Scientist: How does an antibody cover a greasy patch on a beta sheet while satisfying the charged side chains around it? That is the problem posed by the ubiquitin-like domain of the UV excision repair protein RAD23 homolog from Dictyostelium discoideum.

The target sequence: MKVTIKNINKEIYVFEVNGDLTVAELKNLISEKHNQTPSWQTLIYSGKILEDKRTLESYNITDSGFIVMMIKKPRE

The starting antibody Fv: VH: QVQLVQSGAEVKKPGASVKVSCKASGYTSDVGLDNWVRQAPGQGLEWMGWILRHLGDTDYAQKVQGRVTMTADTSTSTAYMDLRSLRSDDTAVYYCARNLFLPYDEDVQVWGQGTTVTVSS VL: DIVMTQTPLSLSVTPGQPASISCKSSQSLVTRSGVTLVYWYLQKPGQPPQLLIYELSNRASGVPDRFSGSGSGTDFTLKISRVEAEDVGIYYCMQDLNGTATFGQGTKVEIK

The predicted pose of the binder on its target:
């Protein structure tokens, strides 16, 4: 399945993954590709925070949707 | 339909503090970003900062850094802006604006009605 | 801070005629993904601001198609193809690159 992620800075990340991928695994892919520390990431779909242990398909994520990513970046 | 209702007008003396509230009605999400914007009489818009409600993360405009604290109470869907050490040039209308992050929707932003804060000796 | 400079600061338009407002940024507003972080707001008399255009050229929900945004990495334009009486107010451009926002000075649009 195609997963599209839009961060709060409007940068767009696209991944081709299986629906059985966990949210934690997705955060690791984002970290590997874009240097965004997984513990800094909050992923949101349909107004809900995605939980690390659940699979993407358990949230009914579709190819036409966006996962919103927010980053809690350490200051200094 | 989401509405933001702000607290009432305030009159303060220099050196005091003000805390403006912004309550959402018809809105249940704890996730989202609130911006605070002010407008001095006859002047343009000035961004003050934002808060990411569910994490408590904030970023403030340089001009107010050190004098402002933005907080949120997600149980009441209410955001707060506390501005300390008030000066006469803090006299303004203070707005909250809430960004919604919805799949398949265009960027949707809702504004409060504004709160007039007057700082005079 | 990124400076946003609007021209003109005021504009008087005959109803039904086009209007155009320019905004220039002190640096490029384009992200690595090619998204341009420019926004246009209208503040009608006695009202809070309302979002018209987000991310350069996208109309916010409920905004009429007579409003359009365009531009480059530093030079941006809001166009109103046919100005109506309800379009009176002050228009602001805004950017939020790097997580902090700045507004232009505003352009007052009046009907003559």
């Amino acid at each position: 399945m195609k997963v599209t992620i839009k961060n709060i800075n409007k940068e767009i990340y696209v991944f081709e993954v299986n629906g059985d991928l966990t949210v934690a695994e997705l955060k690791n892919l984002i970290s590997e590709k874009h240097n965004q520390t997984p513990s800094w990431q909050t992923l949101i779909y349909s107004g809900k925070i995605l939980e690390d242990k659940r699979t993407l398909e358990s949230y009914n994520i579709t190819d036409s949707g966006f996962i919103v990513m927010m980053i809690k970046k350490p200051r200094e | 339909q989401v509405q933001l209702v702000q607290s009432g007008a305030e009159v303060k003396k220099p050196g005091a503090s003000v805390k403006v509230s912004c309550k959402a009605s018809g809105y249940t999400s704890d996730v989202g970003l609130d911006n605070w914007v002010r407008q001095a009489p006859g002047q343009g818009l000035e961004w003050m900062g934002w808060i990411l409600r569910h994490l408590g993360d904030t970023d403030y405009a340089q001009k107010v850094q050190g004098r402002v604290t933005m907080t949120a109470d997600t149980s009441t869907s209410t955001a707060y802006m506390d501005l300390r050490s008030l000066r006469s040039d803090d006299t303004a209308v203070y707005y909250c604006a809430r960004n919604l992050f919805l799949p398949y929707d265009e960027d949707v932003q809702v504004w409060g009605q504004g709160t007039t804060v007057t700082v005079s000796s | 801070d990124i400076v946003m400079t609007q021209t003109p600061l005021s504009l008087s338009v005959t109803p039904g005629q086009p209007a155009s407002i320019s905004c220039k940024s002190s640096q490029s507003l384009v992200t690595r993904s090619g998204v341009t972080l420019v926004y246009w707001y209208l503040q009608k008399p006695g009202q809070p601001p309302q979002l018209l255009i987000y991310e350069l050229s996208n109309r916010a929900s409920g905004v009429p198609d007579r409003f359009s945004g365009s531009g480059s990495g530093t030079d941006f334009t809001l166009k109103i193809s046919r100005v109506e009486a309800e379009d009176v107010g002050i228009y602001y451009c805004m950017q939020d690159l790097n997580g902090t926002a700045t507004f232009g000075q505003g352009t007052k649009v009046e009907i003559k």

Colleague: Every structure and binding effect we discuss is computed rather than measured. Numbering is sequential along each chain. H: and L: mark the antibody's heavy and light chains, and target residues have no prefix.

Scientist: What do H:L52F in CDR-H2 and L:R32K in CDR-L1 do together?

Colleague: They are predicted to boost binding, so this mutant becomes the working design. H:L52 rests against M70, while the larger phenylalanine also reaches I44, plausibly covering more hydrophobic surface. L:R32 only grazes E11, whereas the lysine forms a backbone hydrogen bond with it. Either substitution could be responsible.

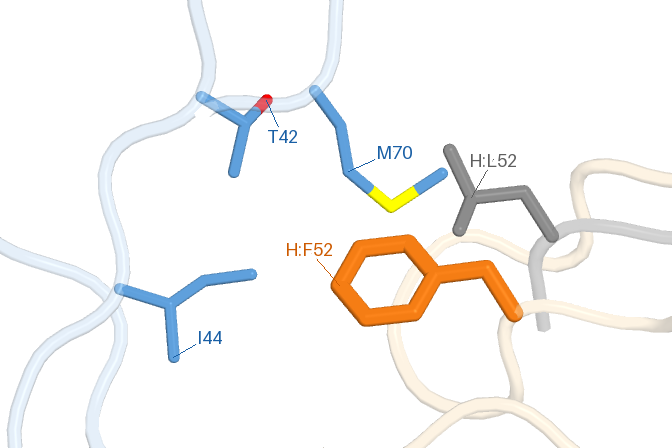
H:L52F beside T42, I44 and M70, with the old side chain gray, the new one orange and target residues blue. Here and below, any dashes link polar atoms that lie close in one sampled model; the discussion ignores those that don't recur across predictions.

Scientist: And H:Y104H in CDR-H3?

Colleague: Predicted binding is essentially unchanged, and the tyrosine stays. It hydrogen-bonds to T62 and lies against S64 and G65, while histidine hydrogen-bonds to S64. One polar ring seems to stand in for another.

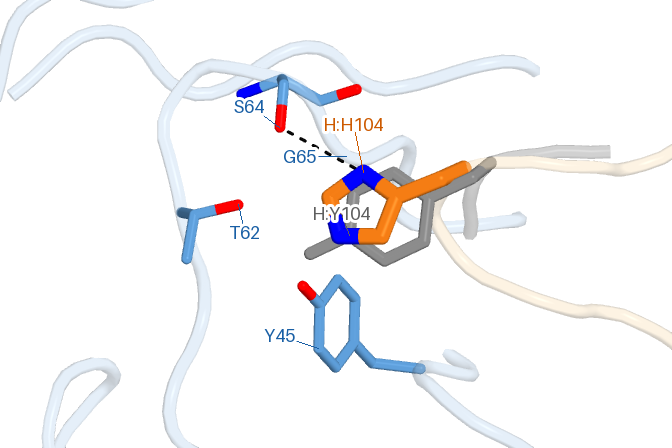
H:Y104H near Y45, T62, S64 and G65.

Scientist: What about H:E106Y in the same loop?

Colleague: It is computed to be neutral and is not kept. The glutamate's salt bridge with K6 gives way to tyrosine packing against K6, K10 and F66, perhaps an even trade.

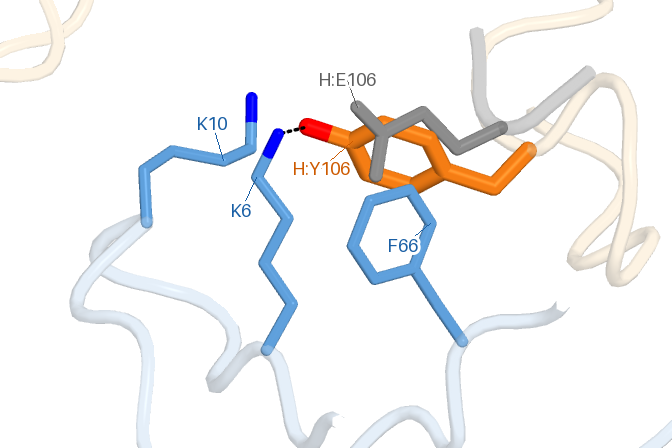
H:E106Y with K6, K10 and F66.

Scientist: How does L:E55F in CDR-L2 fare?

Colleague: It is predicted to diminish binding, so the glutamate remains. In this pose it pairs with K6 and K10, whose charges phenylalanine cannot balance. That explanation is tentative, since the mutant has no reliably modelled pose.

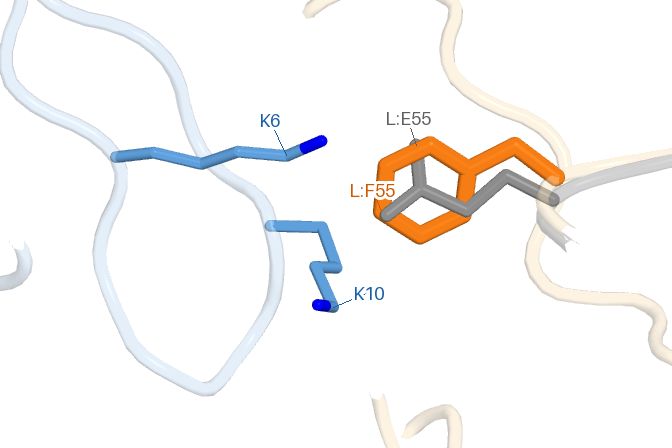
L:E55F laid onto the earlier design's pose, beside K6 and K10.

Scientist: Suppose we combine H:F52I, H:H54V and H:Y104H?

Colleague: The combination is computed to be unfavorable and is dropped. Its placement is uncertain, leaving the new contacts unknown. Smaller side chains might lose the packing of H:F52 on I44 and M70, and of H:H54 on I49.

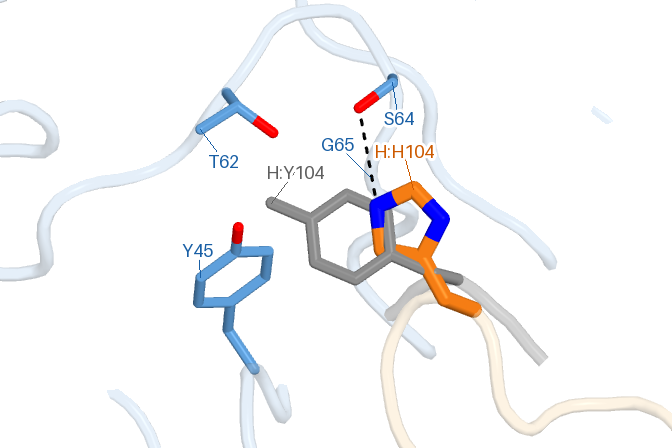
H:Y104H alongside Y45, T62, S64 and G65.

Scientist: And H:F52M with H:P103H and H:Y104H?

Colleague: These are predicted to diminish binding, again without a trustworthy pose, and the working design stands. Besides the phenylalanine, the mutant loses a proline that sits against Y45 and S46 and shares a backbone hydrogen bond with F66. H:Y104H is neutral alone, which casts suspicion on its companions.

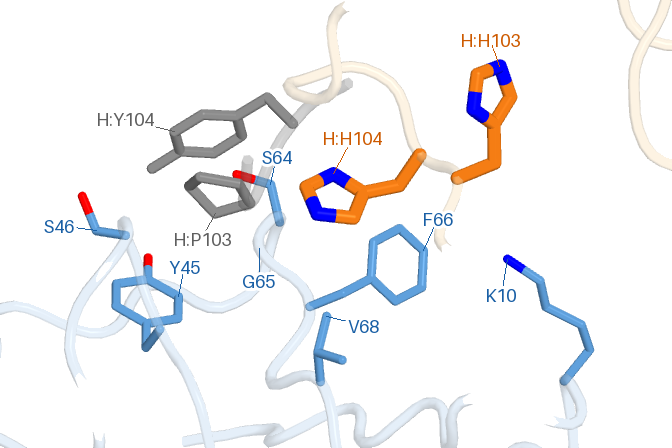
H:Y104H and H:P103H laid onto the earlier design's pose, near Y45, S46, S64 and F66.

Scientist: What comes of H:H54L, H:P103L and L:T31N?

Colleague: This mutant is computed to be favorable and becomes the working design, in a shifted pose. H:L54 keeps the histidine's contact with I49, while H:L103 leaves the proline's partners and just brushes K10. Where L:T31 skims the surface, asparagine hydrogen-bonds to the backbone of N9 and K10 and rests on E11. H:W50 also gains I8. An amide suits exposed backbone, but the three effects cannot be separated.

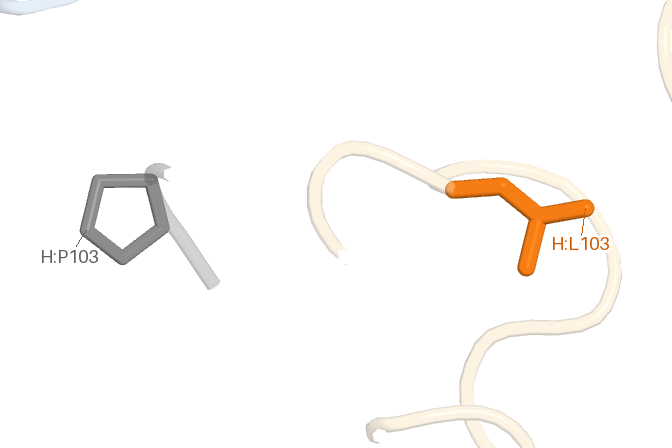
H:P103L with the old binder laid onto the new pose and no target residue close enough to draw.

Scientist: What does reversing a charge with L:E55R do?

Colleague: Predicted binding holds steady, and the substitution is left out. The glutamate now only grazes K10, and arginine finds no lasting partner. The position apparently matters less once the pose has moved.

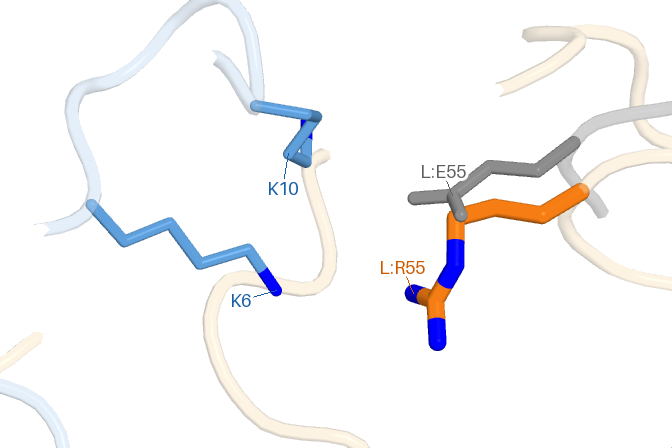
L:E55R with K6 and K10.

Scientist: How about H:L33I in CDR-H1, with L:S33F and L:E55L?

Colleague: They are computed to be unfavorable, and none is retained. Isoleucine loosens the hold H:L33 has on I8. Phenylalanine spreads over E11, I12 and Y13 but loses the serine's hydrogen bond to the I12 backbone. Either loss could matter, while light-chain position 55 stays at the fringe of K10.

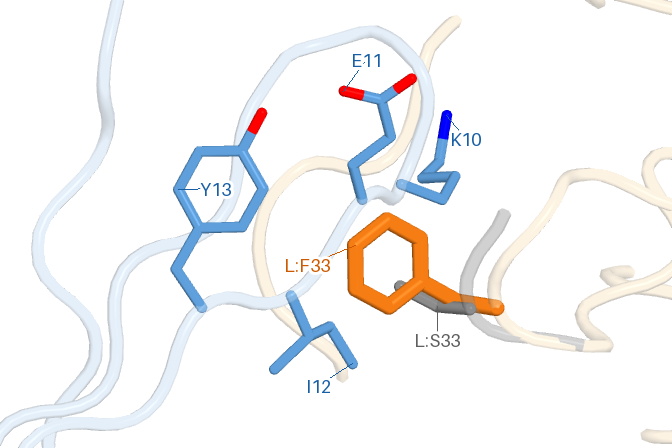
L:S33F beside K10, E11, I12 and Y13.

Scientist: And L:S33V and L:E55G, plus L:D96E in CDR-L3?

Colleague: This set is predicted to diminish binding and is discarded. L:E96 preserves the aspartate's salt bridge with K10, and glycine gives up a faint contact. Valine touches E11 but, like phenylalanine, lacks the bond to I12. That suggests the serine hydroxyl is useful, though neither mutant isolates it.

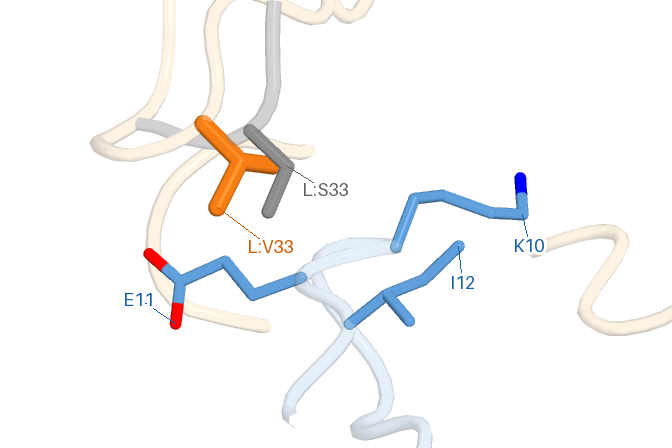
L:S33V beside K10, E11 and I12.

Scientist: What happens with L:T100R in CDR-L3?

Colleague: It is predicted to boost binding and joins the working design. Neither residue steadily touches the target, so the effect is presumably indirect. H:V31 gains V68, H:L55 gains M70 and H:L103 gains F66, but other contacts disappear, including H:L54 with I49. The contacts offer no clear explanation.

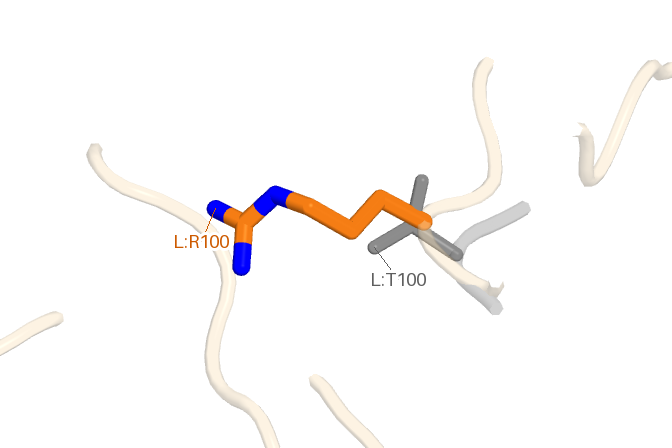
L:T100R, with no target residue close enough to draw.

Scientist: And H:Y104R?

Colleague: That is computed to be unfavorable, so tyrosine stays. Its ring now lies on F66, whereas arginine settles on V68, and the contacts of H:V31 with V68 and H:L55 with M70 vanish. A charge may be poorly suited to this hydrophobic patch.

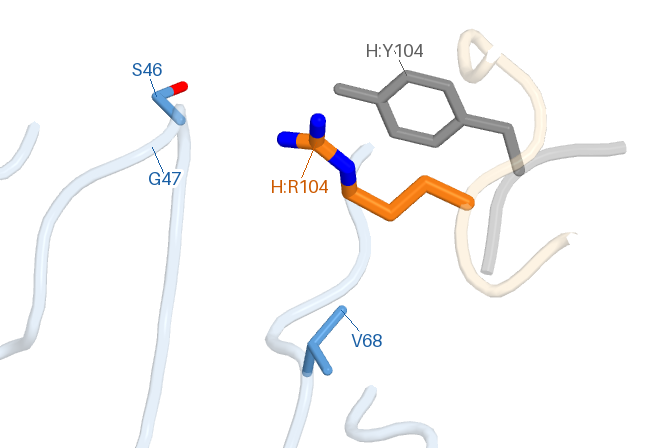
H:Y104R near S46, G47 and V68, with the old binder laid onto the new pose.

Scientist: What about H:N99E, H:L100V and H:L102R, all in CDR-H3?

Colleague: Together they are predicted to boost binding, and all are carried forward. Positions 99 and 100 have no stable target contact before or after. H:L102 merely brushes K10 and V68, while H:R102 makes a backbone hydrogen bond with K6. H:L103 gains T4 and I12, and H:Y104 also reaches I12, suggesting a better-seated loop.

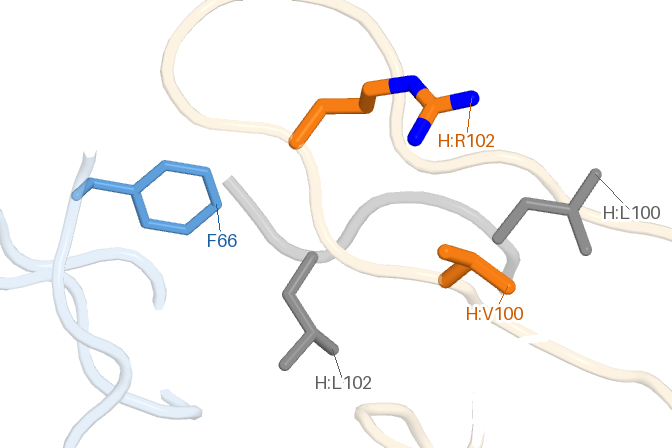
H:L102R and H:L100V with F66, the old binder laid onto the new pose.

Scientist: How does L:N31D in CDR-L1 compare?

Colleague: It is computed to be strongly unfavorable, and asparagine is retained. The amide bonds to the N9 backbone and lies against E11, but aspartate scarcely reaches either, and L:N98 also loses its bond to N9. Aspartate's side chain cannot donate a hydrogen bond, and E11 probably repels it.

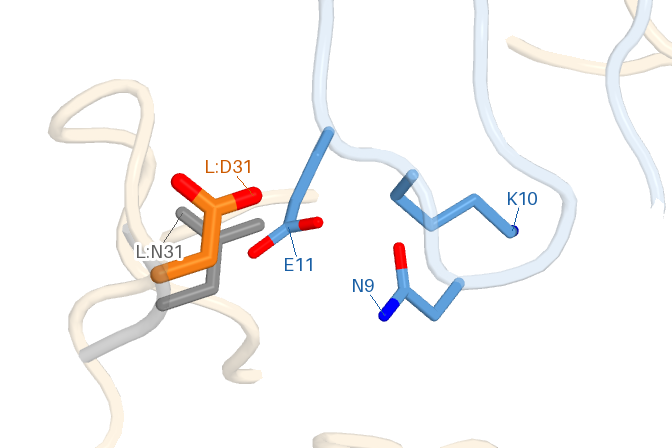
L:N31D next to N9, K10 and E11.

Scientist: What if H:R102L restores the leucine?

Colleague: The reversal is predicted to diminish binding, so arginine stays. Leucine only grazes F66, the backbone bond with K6 is gone, and H:Y104 leaves I12. This isolates a contribution from H:R102, possibly through loop shape, since it forms no salt bridge with the target.

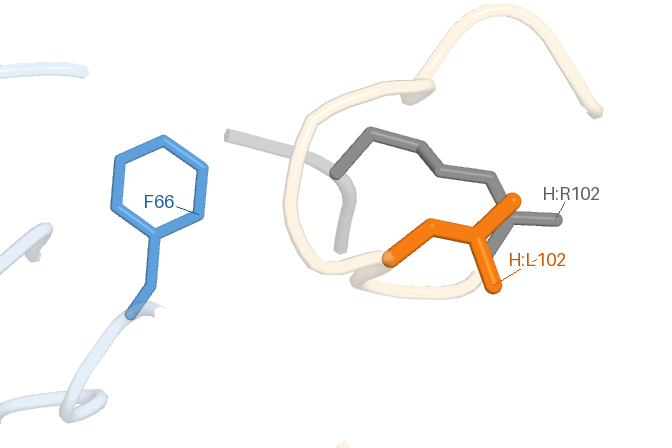
H:R102L with F66.

Scientist: And H:F52V, H:Y104K and L:E55R together?

Colleague: They are predicted to diminish binding sharply and are not adopted. Valine keeps M70 but loses I44, and lysine gives up the tyrosine's contact with I12. L:R55 packs against K10 but approaches the positive charge of K6. Since L:E55R alone is neutral in an earlier working design, the lost rings may matter more.

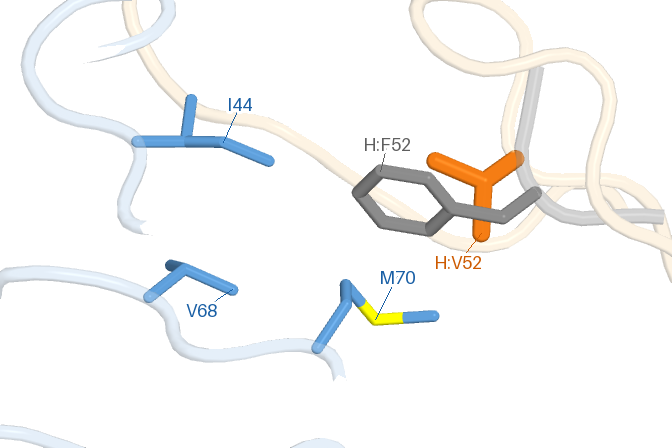
H:F52V near I44, V68 and M70.

Scientist: What do H:L54G and L:V35P give?

Colleague: The pair is computed to be highly unfavorable, leaving the working design intact. Glycine loses the leucine's packing on I44 and just skims I49. Proline in CDR-L1 touches K10 more fully than valine does, yet H:L55 loses I44 and H:L103 its bond to K6. Lost hydrophobic cover or altered backbone flexibility in either loop could explain it.

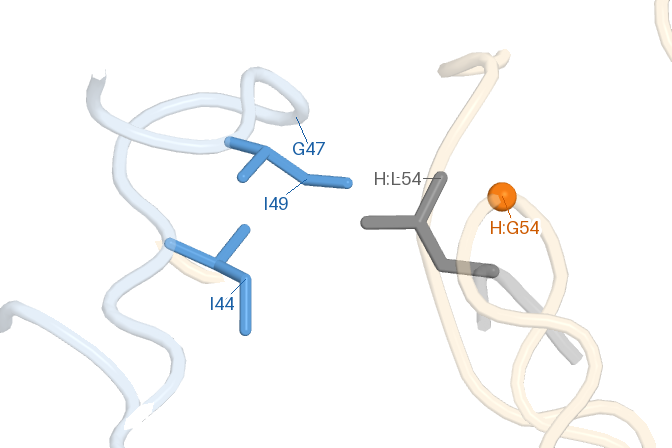
H:L54G near I44, G47 and I49.

Scientist: Which design is best overall?

Colleague: The one carrying H:L52F, H:H54L, H:N99E, H:L100V, H:L102R, H:P103L, L:T31N, L:R32K and L:T100R. These are predicted to boost binding greatly over the start, with a confidently modelled interface.

Its sequence: VH: QVQLVQSGAEVKKPGASVKVSCKASGYTSDVGLDNWVRQAPGQGLEWMGWIFRLLGDTDYAQKVQGRVTMTADTSTSTAYMDLRSLRSDDTAVYYCAREVFRLYDEDVQVWGQGTTVTVSS VL: DIVMTQTPLSLSVTPGQPASISCKSSQSLVNKSGVTLVYWYLQKPGQPPQLLIYELSNRASGVPDRFSGSGSGTDFTLKISRVEAEDVGIYYCMQDLNGRATFGQGTKVEIK

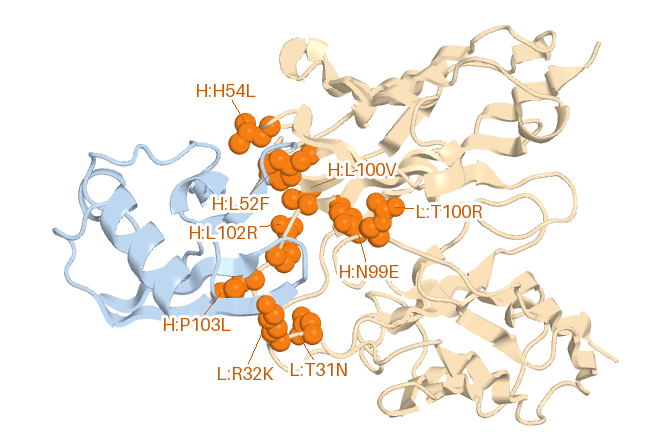
The whole final complex, with the target pale blue, the binder pale orange and side chains that differ from the start as orange spheres.

Scientist: So what does this target want from a binder?

Colleague: The predictions favor hydrophobic cover over I8, I44, V68 and M70, supplied by aromatic H:W50, H:F52 and H:F101 and aliphatic H:V31, H:L54 and H:L55. In CDR-H3 they favor H:R102 and H:L103, both making backbone bonds with K6, and the ring of H:Y104 against I12.

Around that patch they favor polar partners: the neutral amide of L:N31 for the N9 backbone, the small hydroxyl of L:S33 for the I12 backbone, and acidic H:D57 and H:D107 for K72 and K10. They argue against an acid beside E11 or a positive charge at heavy-chain position 104. Less certainly, because those substitutions come in groups, they also discourage shrinking H:F52 or H:L54 and making L:S33 hydrophobic.